# Side-chain replacements in a minibinder against an SMI1/KNR4 family protein

A tryptophan on a β-strand was the landmark of this binding site, on an SMI1/KNR4 family protein from Burkholderiaceae. Tyrosines and a histidine accompanied it, and the wider site included an acidic stretch, a hydrophobic patch and several basic residues. The starting design, an 87-residue minibinder, met this surface mainly through helices 1 and 3. All structures and binding effects here were model predictions, so experiments might show something different.

Target sequence: MYENEFANGGPQVSMDDLQHAEADMGVQLPQDFKDYLLFANGGVPSKAYWPIDGGEYLWVKRFLSLKDSLGRGRPIEETYALGLQKAFLSPNLIPFAIDHGGNYFCLDRDGVYFYVVDAWRAEVGFEENARHAKRHLTDGIRSFINGLEEDGY

Starting binder sequence: MSLEEKYEEVRRDYREAFRFLEKYYPKDNDDEPDPEYEEFMERMRRKGYLRGFRGGRSKYEAIKELFREVSRDYIRLFQEVEEERRR

Predicted structure:
Amino acid sequence: MYENEFANGGPQVSMDDLQHAEADMGVQLPQDFKDYLLFANGGVPSKAYWPIDGGEYLWVKRFLSLKDSLGRGRPIEETYALGLQKAFLSPNLIPFAIDHGGNYFCLDRDGVYFYVVDAWRAEVGFEENARHAKRHLTDGIRSFINGLEEDGY
Amino acid sequence: MSLEEKYEEVRRDYREAFRFLEKYYPKDNDDEPDPEYEEFMERMRRKGYLRGFRGGRSKYEAIKELFREVSRDYIRLFQEVEEERRR
């Protein structure tokens, strides 16, 4: 059960769509992430604020859609491919949402992260850039969705 | 200025930028006067934000770009403060 609602997501996806996405991306998506996508194929969450240290909040603008975003930004597969092409994602990080500043929320099998790609520095290597860009938020997509709050300040 | 003091300044700017982004998203009534918004944007421009941002864009487009720039600074400084606290 998810303690949130999503509006204006992509068309509902099937298990076949998930299998095609995994093949296209060359990764195995975590099962809890696939369960979420079958429930809601992205969209604008009604509870969108993630609390962080000091009483501040991150603000989720939109969860990305798989396959077809209906003109509402780049789908997950294209975002992932762009991240690999531009060398700002490791192959194990799956971008699944954005904030209003163009930063990503990403996940792997170990957690959900806030990921700031604009902080990239040319003078250091990929691994150091990725480490500085990434902030662990919670252990998985379900706890992330259920931890979003309806009010910030 | 210390790392903590810089972090606190950017955190306050992040909060103010967030509030203006909430005010103007997804509205399109950008032609109404908002002196508090203009004063805030002026302060942020004096700090060096929005250097490449051209005029003639809506309040929403301007605050969205500012939020992007400030959130980058905020997260970087937050990580630096956290690393310092763990030592």
């Amino acid at each position: 059960m998810y303690e949130n609602e999503f509006a204006n997501g992509g068309p509902q996806v099937s298990m076949d769509d998930l299998q095609h996405a995994e093949a296209d991306m060359g990764v195995q998506l975590p099962q809890d992430f696939k369960d979420y996508l079958l429930f809601a194929n992205g969209g604008v969450p009604s509870k969108a604020y993630w609390p962080i240290d000091g009483g501040e909040y991150l603000w989720v603008k939109r969860f990305l859609s798989l396959k077809d975003s209906l003109g509402r930004g780049r789908p997950i597969e294209e975002t992932y491919a762009l991240g690999l092409q531009k060398a700002f994602l490791s192959p194990n990080l799956i971008p699944f949402a954005i904030d209003h500043g163009g930063n990503y929320f990403c996940l792997d099998r170990d957690g959900v992260y806030f990921y700031v790609v604009d902080a990239w520095r040319a003078e250091v290597g990929f691994e150091e850039n990725a480490r500085h860009a990434k902030r662990h938020l919670t252990d998985g997509i379900r706890s992330f969705i259920n931890g979003l709050e309806e009010d910030g300040y | 200025m210390s790392l903590e003091e810089k972090y606190e300044e950017v955190r306050r700017d992040y909060r103010e930028a967030f509030r203006f982004l909430e005010k103007y998203y997804p509205k399109d009534n950008d032609d109404e006067p908002d002196p508090e918004y203009e004063e805030f944007m002026e302060r942020m421009r004096r700090k060096g934000y929005l250097r490449g941002f051209r005029g003639g864009r809506s309040k929403y487009e301007a605050i969205k770009e500012l939020f992007r720039e400030v959130s980058r600074d905020y997260i970087r400084l937050f990580q630096e403060v956290e690393e310092e606290r763990r030592r």

Each mutant was made from the best design up to that point, called the template, and compared with it. All replacements were in the binder.

## Y14F and E22Y

Versus the template, the Y14F/E22Y mutant was predicted to be much the weaker binder. In helix 1, binder Tyr14 had hydrogen-bonded to the backbone of target Tyr57, while binder Glu22 had bonded to target Tyr49 and rested against Trp59. Phenylalanine lacks the hydroxyl for that backbone bond, and tyrosine adds bulk at position 22. Either could have mattered, but the mutant could not be placed reliably on the target.

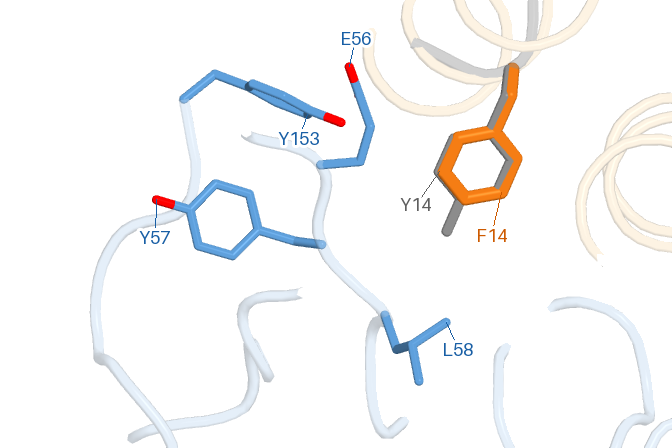
Y14F overlaid on the template's pose, with the old side chain gray, the new one orange, and target Glu56, Tyr57, Leu58 and Tyr153 blue. Here and below, any dashes link polar atoms that lie close in one sampled model; the text counts only contacts that most of the models share.

## F67M, Y74Q and F78I

The computed binding outlook for F67M/Y74Q/F78I was negative. These helix 3 residues had lain against the target, Phe67 on its His100, Tyr74 on its Ile52 and Glu56, and Phe78 on its Asp53 and Arg135. Removing the rings together plausibly cost packing surface, although no dependable complex emerged to show it.

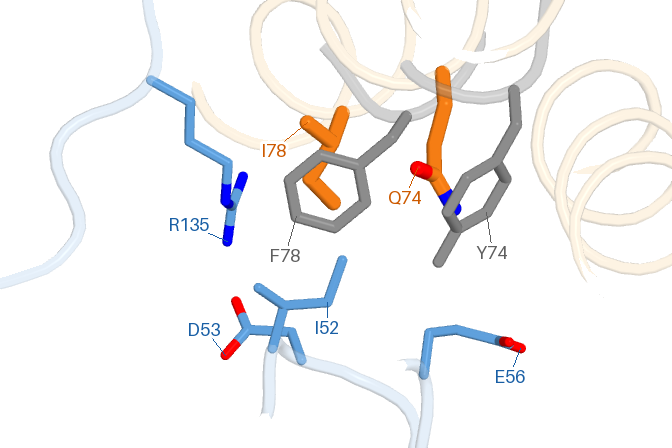
Y74Q and F78I beside target Ile52, Asp53, Glu56 and Arg135.

## R11K and E22L

The R11K/E22L mutant was expected to bind far less avidly than the template. Binder Arg11, in helix 1, had formed a salt bridge with target Glu56 and a hydrogen bond to the backbone of target Gly54. Lysine kept the charge, and leucine at 22 could in principle still pack against target Trp59. The mutant's position was uncertain, and the old contacts did not explain so large a drop.

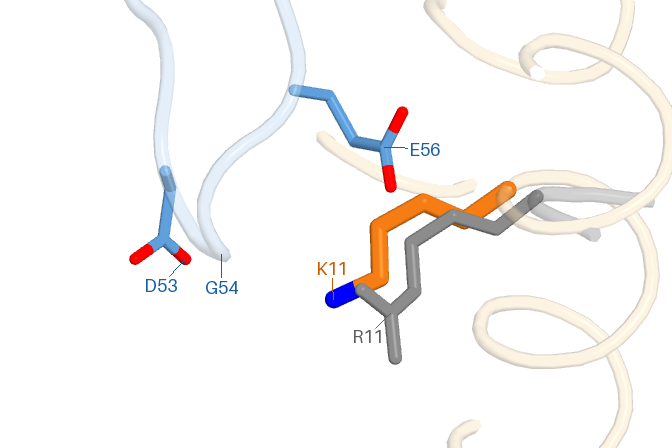
R11K beside target Asp53, Gly54 and Glu56.

## R11N, Y25F and I75M

Between R11N/Y25F/I75M and the template, a large predicted binding advantage went to the template. Asparagine removed the charge paired with target Glu56. Binder Tyr25, in a loop against target Trp59 and His100, lost its hydroxyl. Binder Ile75, on the hydrophobic patch of target Phe114 and Val116, became longer and more flexible. Without a trustworthy bound structure, these effects could not be separated.

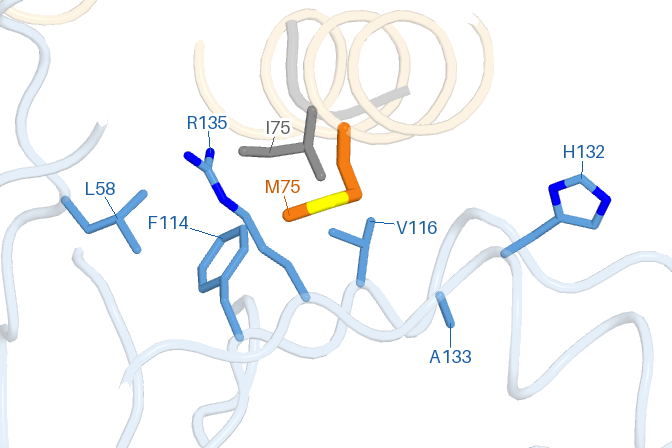
I75M among target Leu58, Phe114, Val116 and Arg135.

## R11N and Y14N

In the prediction, R11N/Y14N left the binder holding the target much less tightly. Binder Arg11 and Tyr14 had reached the target backbone at Gly54 and Tyr57, respectively. Asparagine can form hydrogen bonds too, but it was probably too short to make these, and it offered target Glu56 no charge. No clear binding mode was found.

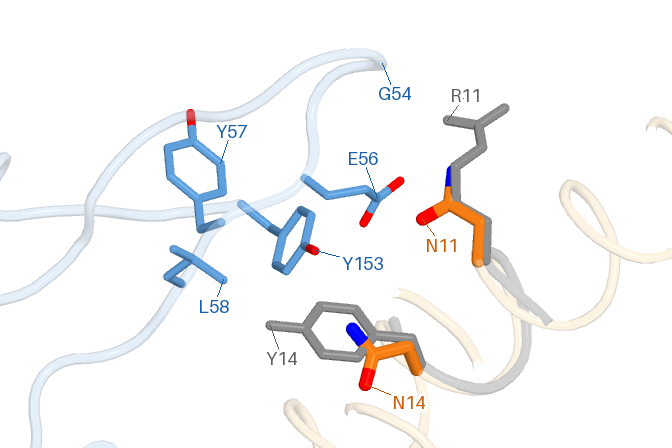
R11N and Y14N overlaid on the template's pose, near target Gly54, Glu56 and Tyr57.

## Y7L and F18I

Against the template, the Y7L/F18I mutant was modelled as a far weaker binder. Binder Tyr7 had only grazed target Asp53, whereas Phe18, further along helix 1, had nestled among target Tyr49, Tyr57, Trp59 and Tyr153. Short, β-branched isoleucine may have fitted that aromatic cluster poorly. The complex was unresolved, however, and Y7L could have contributed.

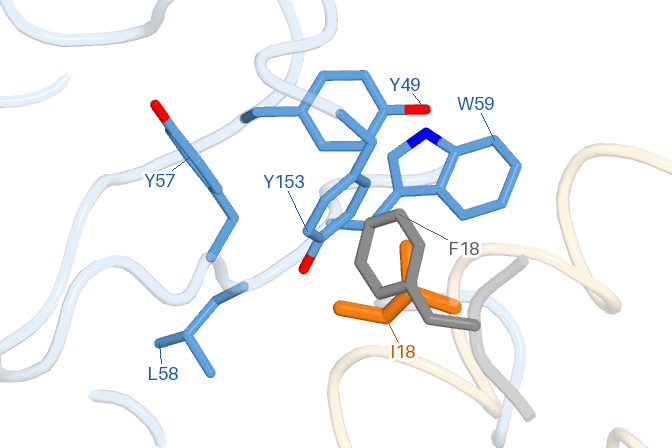
F18I among target Tyr49, Tyr57, Trp59 and Tyr153.

## R11W and R15I

For R11W/R15I, the predicted binding outlook was strongly negative. Both binder arginines, a helical turn apart, had formed salt bridges with target Glu56, and Arg15 had also leaned on target Tyr153. Hydrophobic replacements presumably left that acidic residue without its charged partners. The mutant had no well-defined position on the target.

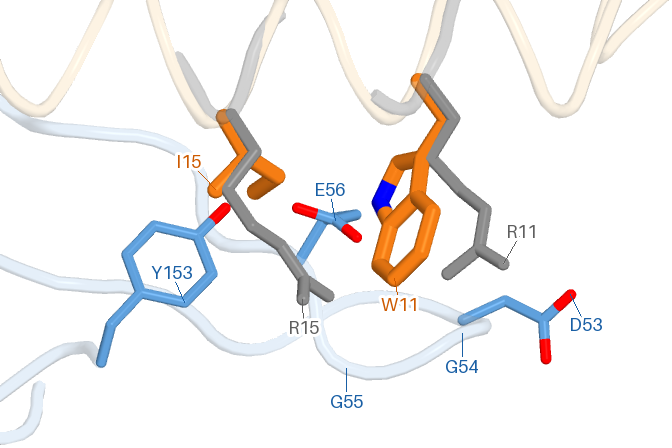
R11W and R15I overlaid on the template's pose, near target Asp53, Glu56 and Tyr153.

## Y25D, R72E and E83W

The Y25D/R72E/E83W mutant was predicted to bind much less avidly than the template. Aspartate took away the ring that had covered target Trp59 and His100. Binder Arg72 had stretched from helix 3 across target Val116, Asp118 and Ala119, so glutamate there risked repulsion from Asp118. Binder Glu83 had merely brushed target Arg131 and His132. The first two replacements seemed likelier causes, but no reliable structure confirmed this.

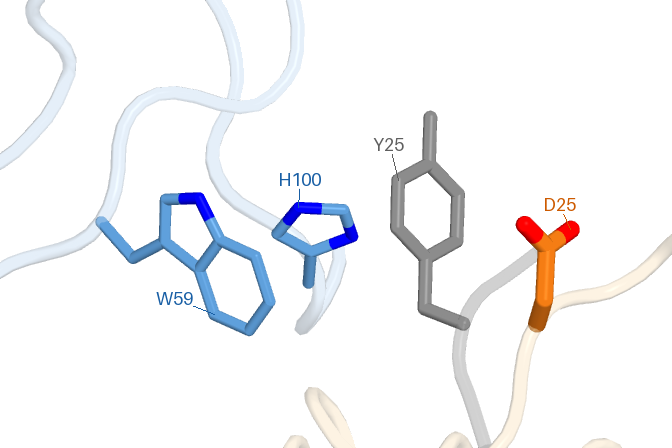
Y25D overlaid on the template's pose, beside target Trp59 and His100.

## R11K, R19K and Q79N

Comparing R11K/R19K/Q79N with the template, the computed binding advantage went to the mutant. Binder Lys11 formed a salt bridge with target Asp53 in place of arginine's bonds to Gly54 and Glu56, while still touching Glu56. Binder Lys19 met target Tyr153, where arginine had made no lasting contact. In helix 3, Gln79 had bonded to the target backbone at His132 and Lys134, and the shorter Asn79 did so at Arg131 and Lys134.

Binder Arg15 also gained a hydrogen bond to the backbone of target Gly55, as did binder Tyr74 to target Asp53. A better polar fit may have explained the gain, though no single replacement could be credited. This mutant became the template.

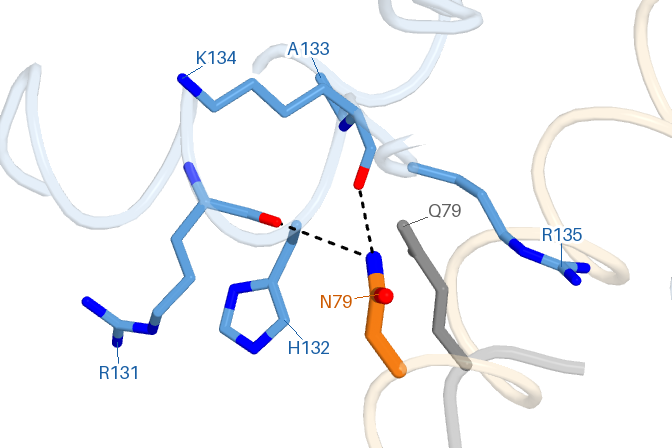
Q79N beside target Arg131, His132, Lys134 and Arg135.

## E22M, Y25S and R72K

E22M/Y25S/R72K was expected to leave the binder attached far less tightly. Methionine gave up the hydrogen bond to target Tyr49, serine removed the ring against target Trp59 and His100, and lysine kept the charge near target Asp118 but lost arginine's flat guanidinium group. The modelled complex was too uncertain to show which change mattered.

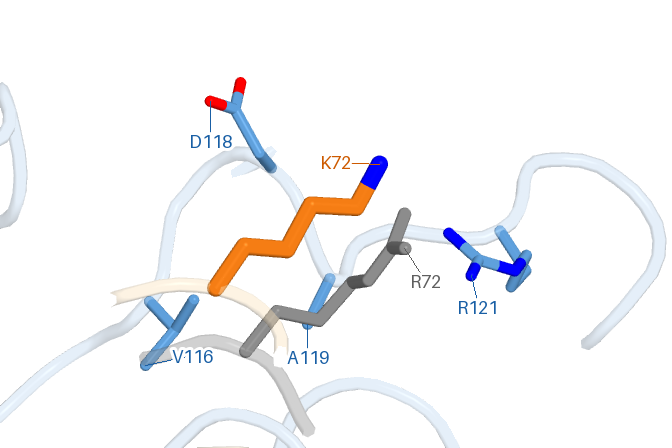
R72K near target Val116, Asp118, Ala119 and Arg121.

## R15E

Versus the template, the R15E mutant was computed to be by far the weaker binder. Binder Arg15 had paired with target Glu56, bonded to the backbone of Gly55 and lain against Tyr153. This lone replacement put a negative charge beside an acidic stretch, probably turning attraction into repulsion. No credible bound arrangement remained.

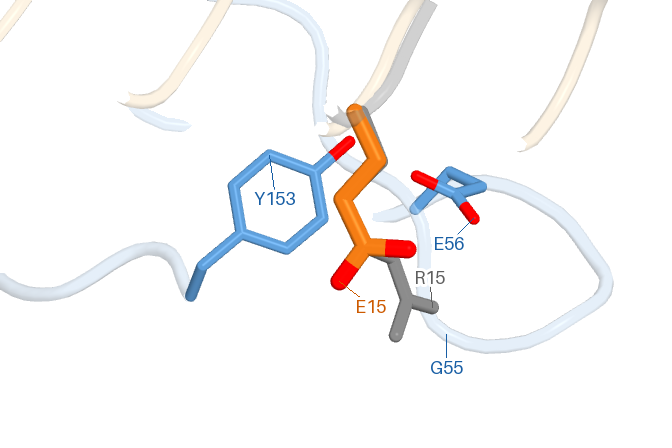
R15E beside target Gly55, Glu56 and Tyr153.

## E22M and I75L

The modelled binding outlook for E22M/I75L was strongly negative. Binder Glu22 had contacted target Tyr49 and Trp59, and binder Ile75 had sat against target Phe114, Val116 and Arg135. Leucine matches isoleucine in size but branches one carbon further out, which can spoil a close fit. The mutant could not be positioned with confidence, and this comparison alone did not separate the replacements.

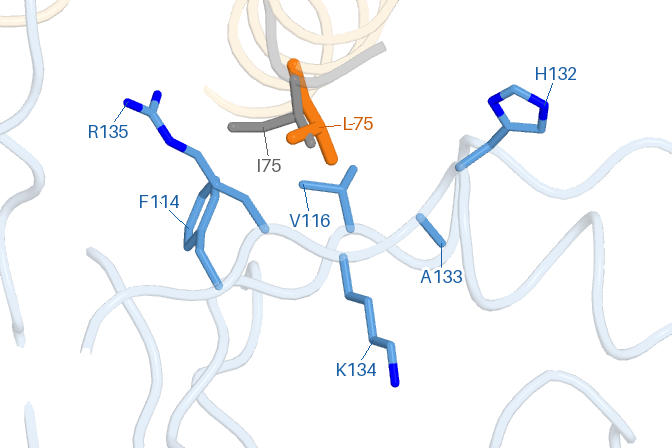
I75L among target Phe114, Val116, His132 and Arg135.

## R15F and E83D

The R15F/E83D mutant was expected to bind less avidly than the template. Binder Phe15 touched target Glu56 but lost arginine's salt bridge, backbone bond and contact with Tyr153. Nearby, binder Tyr7 and Lys11 lost their bonds to target Asp53, and binder Tyr14 its bond to target Tyr57.

Binder Asp83 kept the salt bridge to target Arg131 and added a hydrogen bond to His132, and new packing appeared on target Leu58 and His100. These gains apparently fell short of offsetting the polar losses along helix 1.

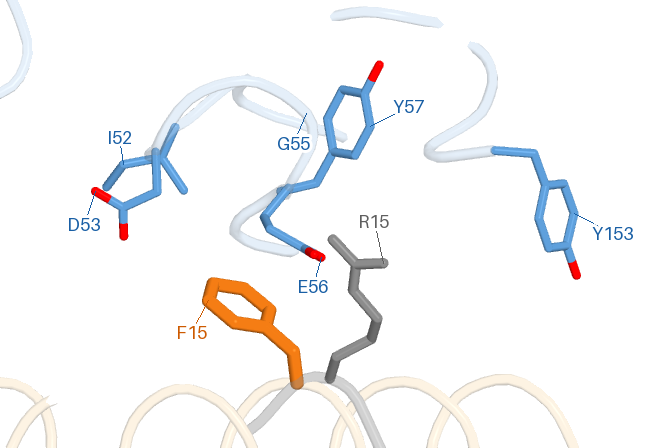
R15F near target Asp53, Gly55, Glu56, Tyr57 and Tyr153.

## R15M and Y25H

With R15M/Y25H set against the template, the predicted binding advantage lay heavily with the template. Methionine retained much of arginine's length but could not reproduce its polar bonds to target Gly55 and Glu56. Histidine offered target Trp59 and His100 a smaller, more polar ring. The complex was poorly defined, but the result fitted the earlier losses whenever binder Arg15 was replaced.

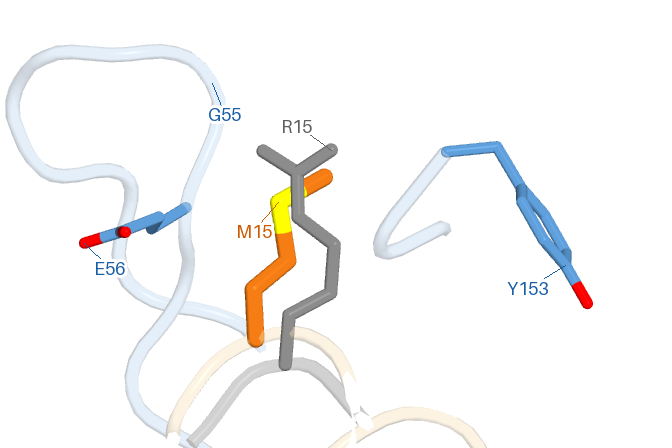
R15M beside target Gly55, Glu56 and Tyr153.

## E22M

By prediction, E22M left the binder holding the target much more tightly. Binder Met22 gave up the hydrogen bond to target Tyr49 and stayed against Trp59, whose indole ring probably suited a flexible, nonpolar neighbour better than a carboxylate. In helix 3, binder Lys64 gained contact with target His100, while binder Asn79 gained a hydrogen bond, and Glu82 a salt bridge, to target Arg135.

This mutant became the template. Since E22M helped alone, the earlier losses that included it pointed to its companions: I75L in one case, and Y25S, R72K or both in the other.

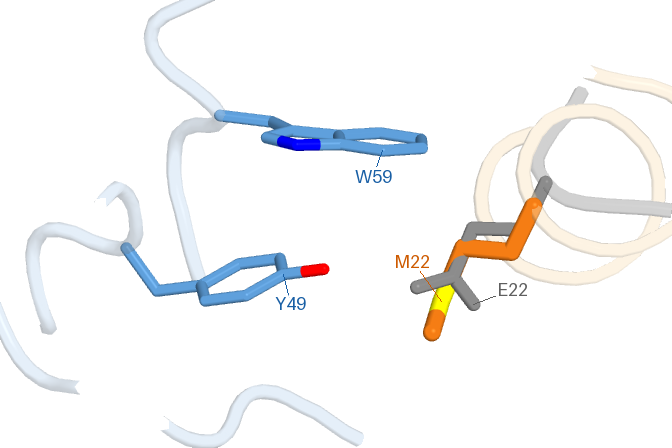
E22M beside target Tyr49 and Trp59.

## F67M and R76Q

Versus the template, the F67M/R76Q mutant was predicted to be about as good a binder. Binder Phe67 by now only skimmed target Asp99 and Gly101, so little was apparently lost when Met67 made no persistent contact. Binder Gln76 lay against target His132 as arginine had. Neither replacement was carried forward.

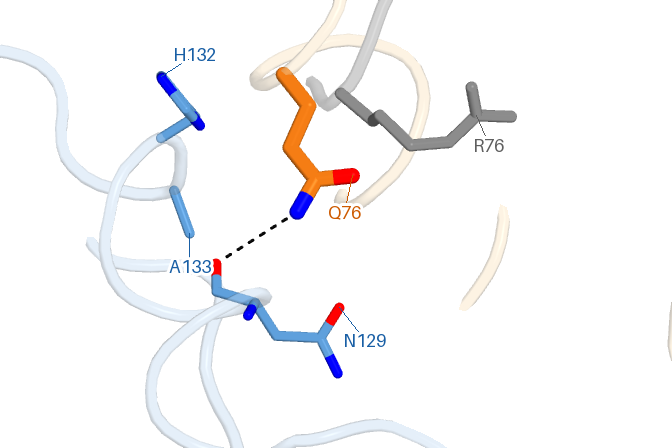
R76Q near target Asn129, His132 and Ala133.

## F18Y, Y25F and E69V

For F18Y/Y25F/E69V, the computed binding outlook was sharply negative. Binder Phe18 had been surrounded by target Tyr49, Tyr57, Leu58, Trp59 and Tyr153, where an added hydroxyl may have lacked room or a partner. Binder Tyr25 lost its own hydroxyl. Binder Glu69 had no regular target contact, though valine tends to destabilize helices. With no dependable model of the complex, the cause stayed open.

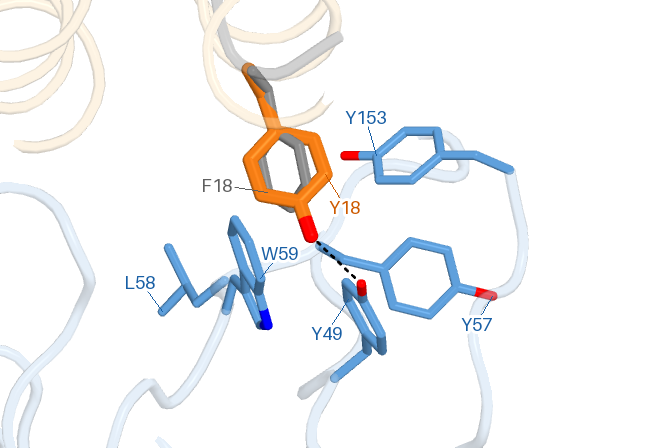
F18Y among target Tyr49, Tyr57, Leu58, Trp59 and Tyr153.

## F18M and F78L

The F18M/F78L mutant was expected to bind more avidly than the template. Binder Met18 kept contact with target Trp59 and Tyr153 but not Tyr49, Tyr57 or Leu58. Binder Leu78 kept target Asp53 and Arg135 but lost Ile52. Those losses did not explain the gain, but neighbours picked up contacts: binder Lys11 bonded to the backbone of target Asp53, Arg15 settled against target Glu56, and Met22 reached target Tyr153. Slimmer side chains may have let the helices seat more closely. Both replacements were kept.

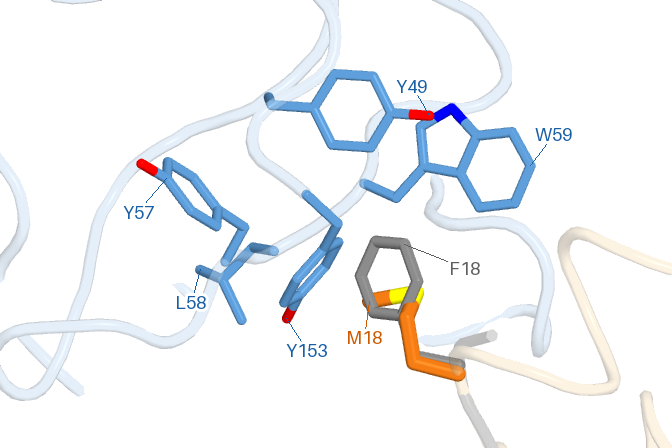
F18M among target Tyr49, Tyr57, Leu58, Trp59 and Tyr153.

## K11H, R72G and E83L

Between K11H/R72G/E83L and the template, the modelled binding advantage went to the template. Binder His11 hydrogen-bonded to target Glu56 and touched Gly54, but lost lysine's bonds to Asp53. Binder Gly72 gave up most of arginine's packing against target Val116 and Asp118, and binder Leu83 lost glutamate's bonds to target Arg131 and His132. Binder Arg15 also left target Tyr153. New bonds from binder Arg15 and Tyr74 to the target backbone seemingly did not make up for the lost charge pairs and packing.

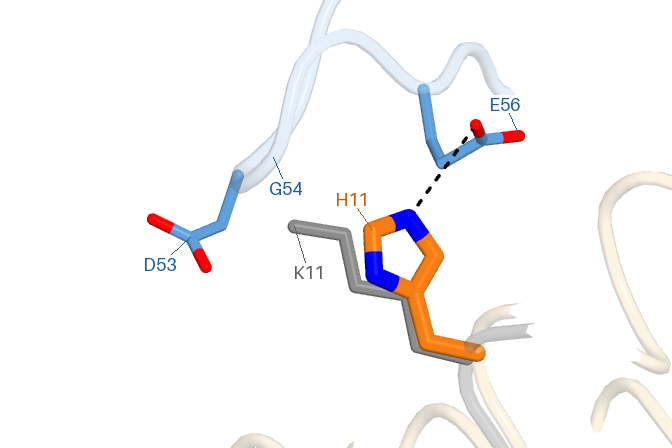
K11H beside target Asp53, Gly54 and Glu56.

## The final design: R11K, F18M, R19K, E22M, F78L and Q79N

The best design overall was the F18M/F78L mutant, which also carried R11K, R19K, Q79N and E22M. It was predicted to bind far better than the starting design, and its interface was modelled with confidence.

Final binder sequence: MSLEEKYEEVKRDYREAMKFLMKYYPKDNDDEPDPEYEEFMERMRRKGYLRGFRGGRSKYEAIKELFREVSRDYIRLLNEVEEERRR

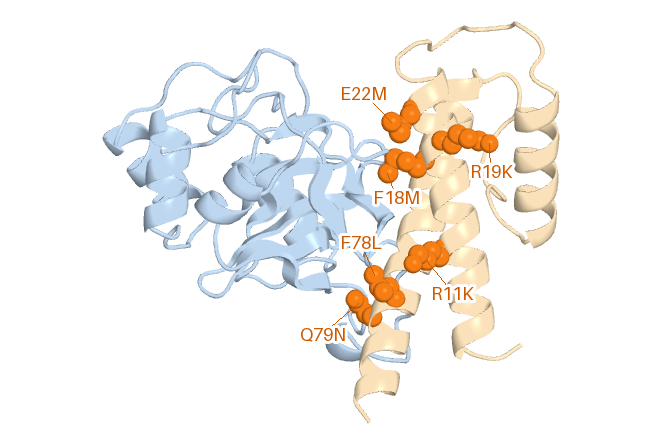
The final complex, with the target pale blue, the binder pale orange and the side chains that differ from the start as orange spheres.

## What the predictions favored against this target

Opposite target Asp53 and Glu56, the predictions favored positive charge and hydrogen-bond donors: lysine at binder position 11, arginine at 15, and tyrosines at 7 and 74, with Tyr14 bonding to the adjacent target backbone. The evidence was firmest for Arg15, where charge reversal alone caused a large predicted loss.

Around target Trp59, they favored flexible, nonpolar side chains. Methionine at binder position 22 was the only gain traced to a single replacement, and it lay against the tryptophan together with Met18, Leu21 and Tyr25. Hydrophobicity alone seemed insufficient, since mutants with leucine or tyrosine at 22, or isoleucine or tyrosine at 18, fared poorly, though always alongside other changes.

On binder helix 3, they favored isoleucine at 75 over target Phe114 and Val116, and retained Arg68 and Arg72 beside target Asp118. Binder Leu78 supplied compact packing, while Asn79, Glu82 and Glu83 supplied polar partners for the target segment from Arg131 to Arg135. Binder positions 67 and 76 tolerated change.

The predictions argued most directly against glutamate at binder position 15 and leucine at 75. They also disfavored every mutant that replaced binder Tyr14, Tyr25 or Arg72, or lacked lysine or arginine at 11, although those changes were only tried in combination.